A binder for this site on BfpA, the major subunit of a type IV pilus from Enterobacteriaceae, faced a problem of mixed chemistry. Aromatic and aliphatic side chains lay across the target's strands and helix, bordered by acids, amides and a lysine. Covering a greasy surface is generally favorable, but polar groups that lose their water need new partners.

The target sequence: LESLPTITYDNVPAAECVKITTAAAGNFYTAKVGSKIVKASDGTLDVAATAAACNNATSNTLVFTSI

The starting design, a 94-residue minibinder: DAELDREVRRLARRGRRLLARQRALLDSLGENGSAARVREVRAEYRAHVILHTTVFNIVRGDSPAAIRRQLRSLRRLVRRIGRSLRRDERRAAA

Computed backbone of the complex, before any changes:
């Protein structure tokens, strides 16, 4: 299968990390915060995992995989 | 605060203009490009539209302090969209 494009939004403070991931993840195949998968390809967004992974006050990295 | 709002609006407009150009390229490829290339550019375009729209909608509602904390992130996002578009344009010209 072809590789799927990813898009990154980095340097994200903790509150915005949660808000943006929660708002956006449903539109993507997968979502990660740092190294943590918070939405797997066959699942829904794990809101509790998102809150836990957005643990840097100033600089979190969001990575989404497009379909 | 007014200065900050203007900067955010400027970044959002720049991003939208880049995405309009990427959409135009996608439409042109749909007429002349390979199916694989069209799928690739479509997926990139969709991802950028979703994230750009989501991020700027949320940021517009943020406090001035929260916006300041994200300026680097916003600038980097718009730059990433721009790099993606220019890469696609170069490949289409080749």
């Amino acid at each position: 299968l072809e590789s799927l494009p990813t898009i990154t939004y980095d340097n994200v403070p903790a509150a915005e990390c949660v808000k943006i991931t929660t708002a956006a993840a449903g539109n993507f195949y997968t979502a990660k915060v740092g190294s943590k998968i918070v939405k797997a390809s066959d699942g829904t967004l794990d809101v509790a995992a998102t809150a836990a992974a957005c643990n840097n006050a100033t600089s979190n990295t969001l990575v989404f995989t497009s379909i | 605060d007014a200065e900050l709002d203007r900067e955010v609006r400027r970044l959002a407009r720049r991003g939208r203009r880049l995405l309009a150009r990427q959409r135009a390229l996608l439409d042109s490829l749909g007429e002349n490009g390979s199916a694989a290339r069209v799928r690739e550019v479509r997926a990139e375009y969709r991802a950028h539209v979703i994230l750009h729209t989501t991020v700027f909608n949320i940021v517009r509602g943020d406090s001035p302090a929260a916006i300041r904390r994200q300026l680097r992130s916003l600038r980097r996002l718009v730059r990433r969209i721009g790099r993606s578009l220019r890469r696609d344009e170069r490949r289409a010209a080749a």

Every structure and outcome here came from a predictive model rather than a measurement, and real binding may differ. A script chose the mutations, always in the binder, and applied them to the running best.

The first design had phenylalanine in place of Glu40 and glutamate in place of Asp62. Predicted binding was greatly reduced. Glu40, on the binder's second helix, had made no consistent contact, while Asp62, in the following loop, had formed a salt bridge with target Lys19, close to the like charge of target Glu16. The variant could not be placed reliably on the target, so its contacts offered no explanation.

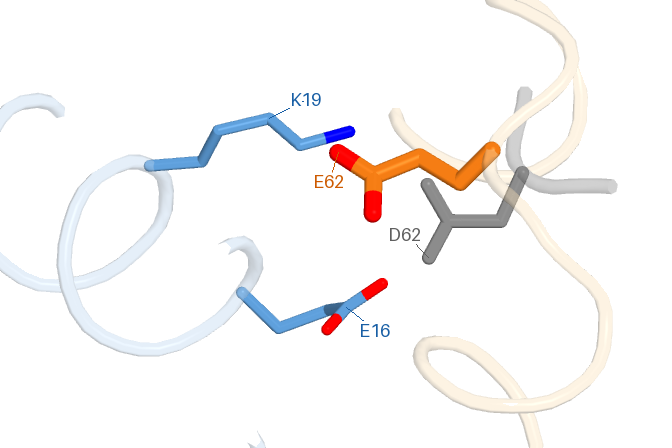
Glutamate in place of Asp62, with the variant laid onto the earlier pose, showing the old side chain in gray, the new one in orange and target Glu16 and Lys19 in blue. The close-ups each come from a single predicted structure, whose polar contacts are dashed; the text follows the consensus of the predictions, so the two can differ.

With lysine in place of Arg46, predicted binding was essentially unchanged. The arginine, on the second helix, had hydrogen-bonded to the backbone of target Asn27, whereas lysine found no lasting partner. That bond therefore seemed to contribute little, and the starting design remained the running best.

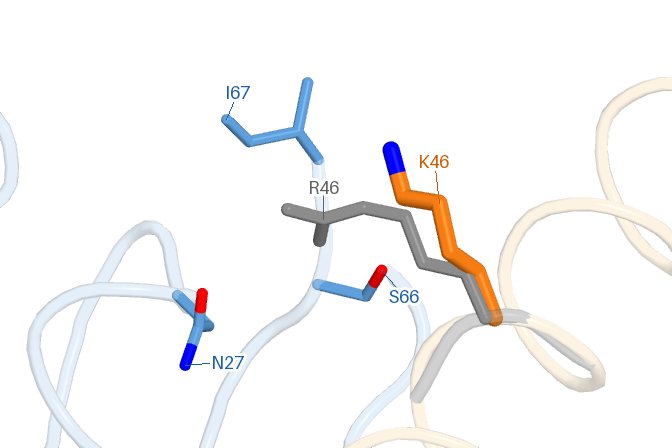
Lysine in place of Arg46, with target Asn27, Ser66 and Ile67.

Leucine in place of Ile50, a turn further along, left the modelled interaction about as strong as before. Both isomers rested against target Asn27 and Phe28, suggesting that the position of the branch mattered little. Binder Arg46 lost its hydrogen bond, binder Arg76 gained contact with target Asn11, and the mutation was not kept.

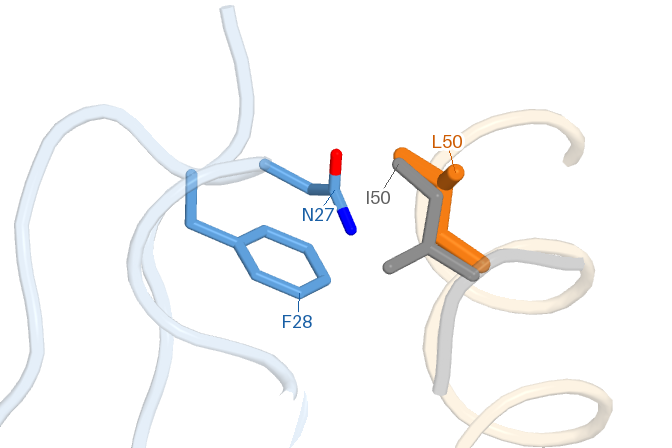
Leucine in place of Ile50, with target Asn27 and Phe28.

Next came alanine in place of His48 and glycine in place of Leu77, and the modelled interaction got much weaker. His48 had covered target Ile7, and Leu77, on the third helix, had covered target Tyr9. Their small replacements hardly reached those partners, and hydrogen bonds disappeared elsewhere. Lost packing was a likely cause, perhaps compounded by glycine loosening the helix, though neither mutation was tested alone.

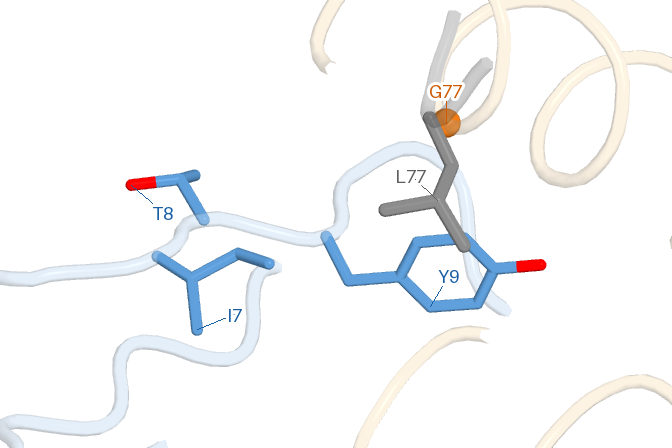
Glycine in place of Leu77, with target Ile7, Thr8 and Tyr9.

Glycine in place of Asp62, together with lysine in place of Leu74, sharply reduced predicted binding. Glycine gave up the salt bridge to target Lys19, while the lysine, on the third helix, only grazed target Tyr9 and Glu16. Binder Arg69 also lost its salt bridge to that glutamate. Leu74 had itself only brushed the tyrosine, so the new charge may have disturbed the binder's own packing, but the two mutations could not be separated.

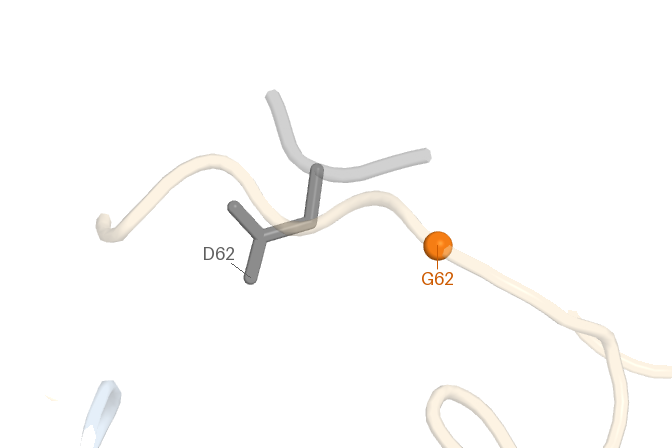
Glycine in place of Asp62, with the old binder laid onto the new pose and no target residue near enough to draw.

Proline in place of Ile50 was then paired with leucine in place of Arg80. Predicted binding improved, making this the running best. Proline kept contact with target Asn27 but not Phe28. On the third helix, Arg80 had touched target Thr8 and paired with Asp10, whereas leucine settled against target Ile7. Binder Ser73 also gained a hydrogen bond to target Tyr9 as binder Gln70 lost its own. Since proline usually strains a helix, the new hydrophobic contact was a plausible source of the gain, though an unproven one.

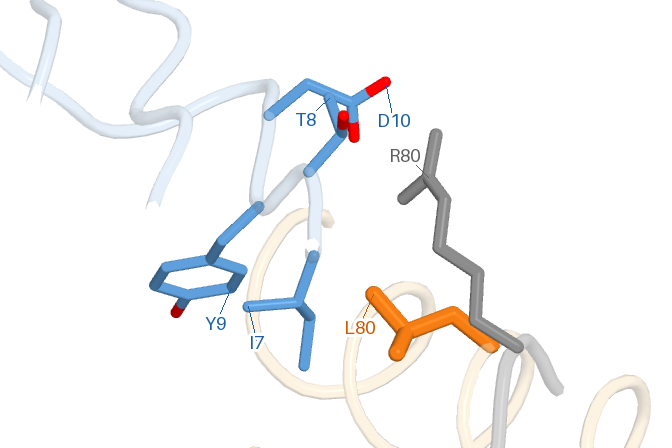
Leucine in place of Arg80, with target Ile7, Thr8, Tyr9 and Asp10.

On that background, valine in place of Ala47 and proline in place of Leu51 made the modelled interaction far weaker. Ala47 had lain against target Ile7, and Leu51 against target Ile7, Tyr9 and Phe64. No dependable arrangement of the complex emerged for the variant. Consecutive prolines at binder positions 50 and 51 could well have distorted the second helix, and valine may have crowded a tight spot.

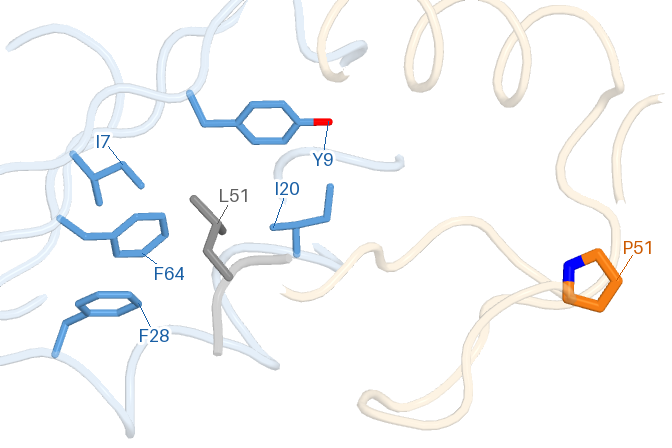
Proline in place of Leu51, with the variant laid onto the earlier pose beside target Ile7, Tyr9, Ile20, Phe28 and Phe64.

Another design carried arginine in place of Val55 and tyrosine in place of Arg69. Predicted binding fell steeply. Val55 had nestled against target Tyr9 and Ile20, while Arg69 had leaned on target Pro13 and paired with Glu16. The variant's placement was too uncertain to read new contacts, but pushing a long, charged side chain into valine's hydrophobic spot would be expected to be costly.

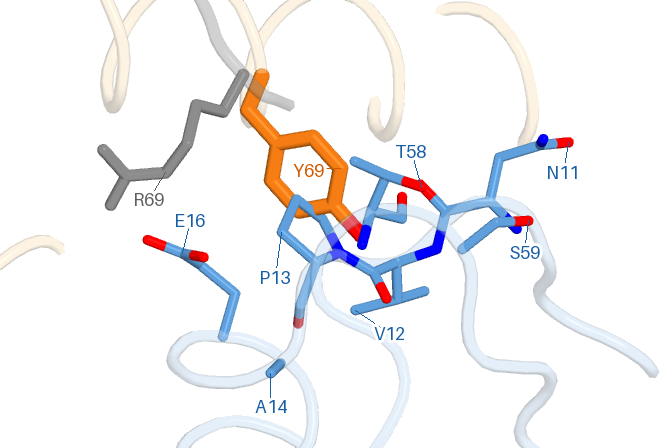
Tyrosine in place of Arg69, with the variant laid onto the earlier pose near target residues including Asn11, Pro13 and Glu16.

Asparagine in place of Pro50 and tyrosine in place of Arg72 made no appreciable difference to predicted binding. Each newcomer inherited its predecessor's partner, target Asn27 for position 50 and target Asn11 for position 72 on the third helix. Both sites appeared tolerant, unless opposing effects cancelled, and neither mutation was carried forward.

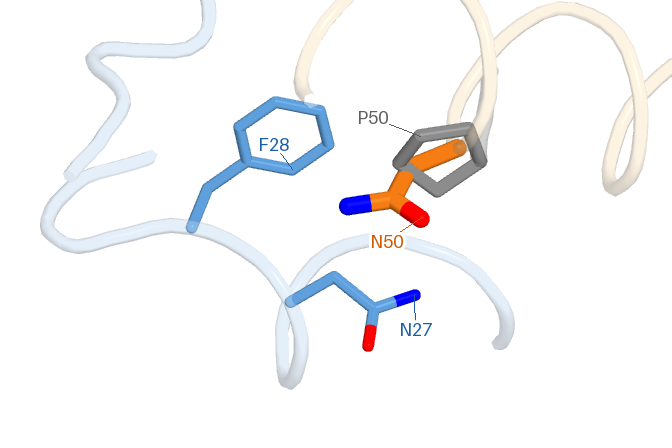
Asparagine in place of Pro50, with target Asn27 and Phe28.

With isoleucine in place of Pro50 and methionine in place of Gln70, the modelled interaction got stronger, and both mutations entered the running best. The restored isoleucine reached target Phe28 again, and hydrogen bonds returned from binder Ala43 to target Ser66 and from binder Arg46 to target Asn27. On the third helix, Gln70 had been resting only on target Glu16, while methionine also reached Pro13. A flexible, nonpolar chain plausibly suited that proline ring, but a more regular second helix could also have helped.

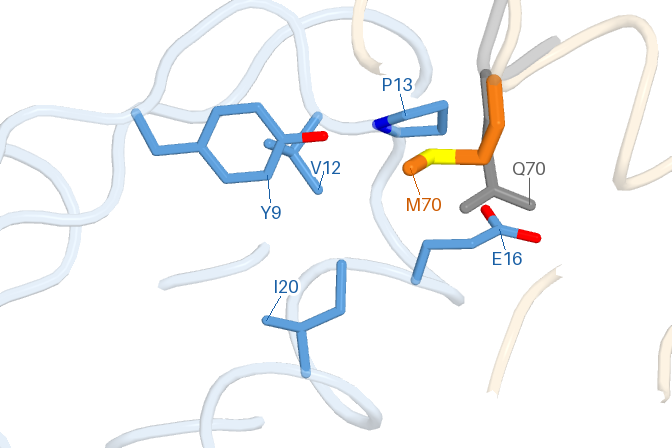
Methionine in place of Gln70, with target Tyr9, Val12, Pro13, Glu16 and Ile20.

Asparagine in place of Ser73 and isoleucine in place of Leu77 reduced predicted binding. The small serine had hydrogen-bonded to target Tyr9 and to the backbone of target Asp10 and Asn11. Asparagine preserved only part of that network, losing the Asp10 bond and some of the bonding to Tyr9. Isoleucine still met the tyrosine, but binder Leu80, which by then also rested on it, lost that contact. Either new shape may have spoiled a close fit.

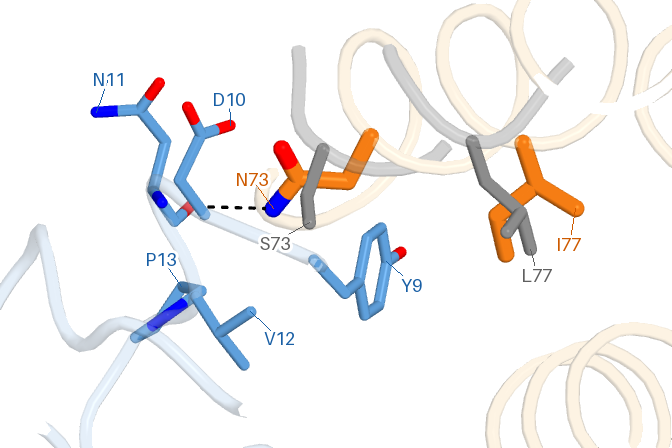
Asparagine in place of Ser73 and isoleucine in place of Leu77, with target Tyr9 through Pro13.

Leucine in place of Arg46 came with lysine in place of Met70, and the modelled interaction became much weaker. Leucine could not keep the hydrogen bond to target Asn27. Lysine lost methionine's contact with target Pro13 and lay against Glu16 without forming a salt bridge. Because losing the Arg46 bond had cost little earlier, suspicion fell more on a poorly compensated charge at position 70.

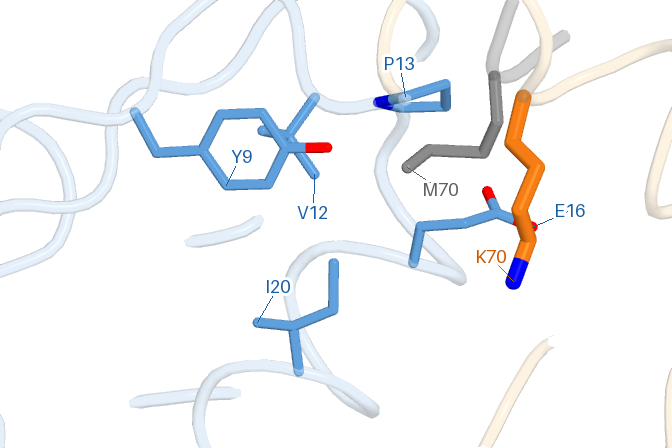
Lysine in place of Met70, with target Tyr9, Val12, Pro13, Glu16 and Ile20.

For leucine in place of Ile50 combined with lysine in place of Ala66, predicted binding was reduced. Leucine kept the contacts with target Asn27 and Phe28, although binder Thr54 slipped away from target Ile20 and Ala23. Binder Ala66, early in the third helix, had only skimmed target Glu16, and lysine there brought a positive charge near target Lys19. Repulsion was the likelier explanation, as the same leucine alone had been neutral in the starting design.

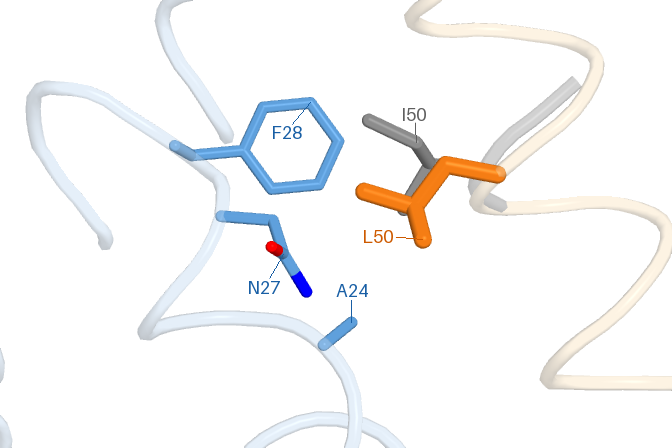
Leucine in place of Ile50, with target Ala24, Asn27 and Phe28.

Glycine in place of Ala47 strengthened the modelled interaction and was kept in the running best. Alanine had touched target Phe28, whereas glycine made a backbone hydrogen bond to target Ser66. Nearby, binder Ala43 gained packing against target Ser66 and Ile67, though binder Leu51 lost touch with target Ile7. Removing the methyl group apparently let the helix approach this target loop, outweighing glycine's usual cost to helix stability.

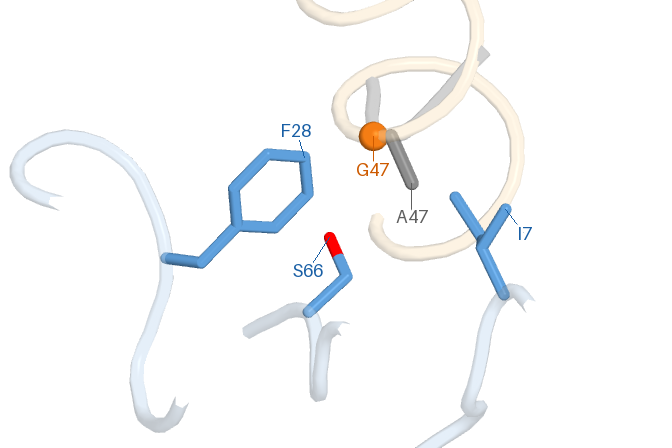
Glycine in place of Ala47, with target Ile7, Phe28 and Ser66.

Leucine in place of Ile58, late in the second helix, left predicted binding about level and was not adopted. Leucine retained contact with target Lys19 and Ile20 and added Glu16, while the salt bridge from binder Asp62 to target Lys19 vanished. The changes may have balanced, or each may have mattered little.

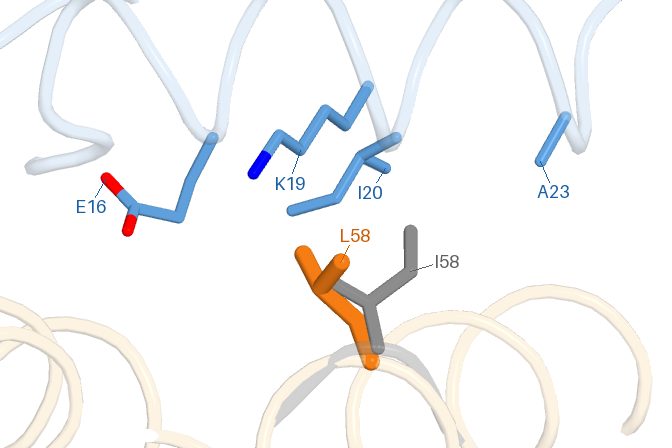
Leucine in place of Ile58, with target Glu16, Lys19, Ile20 and Ala23.

With glutamine in place of Arg69, the modelled interaction held roughly steady, and arginine stayed. Glutamine lost the salt bridge to target Glu16 and scarcely reached Pro13, while binder Arg46 gained a hydrogen bond to the backbone of target Ile67. The bridge seemed dispensable, as ion pairs often are when water competes for both charges.

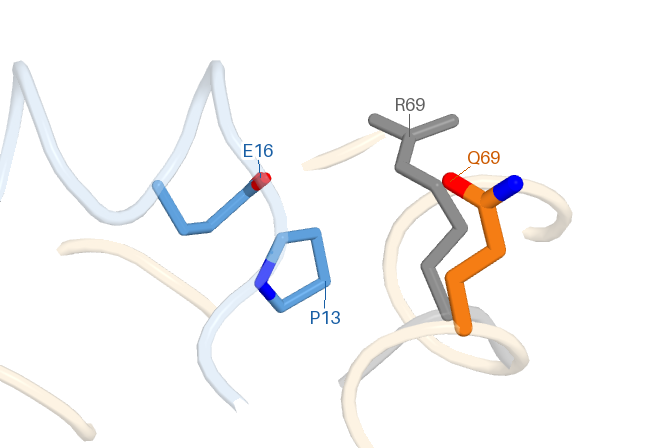
Glutamine in place of Arg69, with target Pro13 and Glu16.

The best design overall carried glycine in place of Ala47, methionine in place of Gln70 and leucine in place of Arg80. Its predicted binding was greatly improved over the start, and its interface was modelled with confidence.

Its sequence: DAELDREVRRLARRGRRLLARQRALLDSLGENGSAARVREVRAEYRGHVILHTTVFNIVRGDSPAAIRRMLRSLRRLVRLIGRSLRRDERRAAA

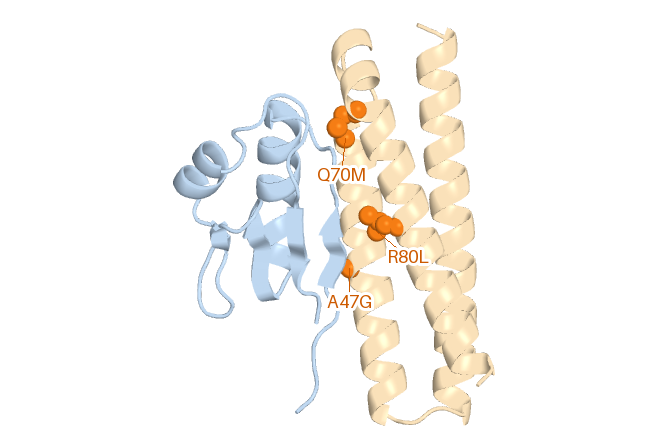
The whole final complex, with the target in pale blue, the binder in pale orange and the side chains that differ from the start as orange spheres.

Taken together, the predictions favored two binder helices presenting a largely nonpolar face. Leu51, Val55, Leu77 and Leu80 gathered around target Tyr9, while Thr54 and Ile58 covered the target helix near Ile20, and Met70 reached target Pro13. Small residues suited the close approaches: glycine at binder position 47, the only gain traced to a single mutation, and probably serine at 73, with its hydrogen bonds around target Tyr9. Binder positions 46, 50, 58, 69 and 72 each accepted an alternative with little predicted change, and the salt bridges to target Glu16 and Lys19 each appeared expendable.

The warnings were less certain, because they all came from paired mutations. The predictions argued against trimming binder His48 and Leu77, putting proline at 51, or adding positive charge at 55, 66, 70 or 74, even with the target's acidic Glu16 nearby. What they favored was snug hydrophobic packing, with room for the backbones to come close enough to form hydrogen bonds.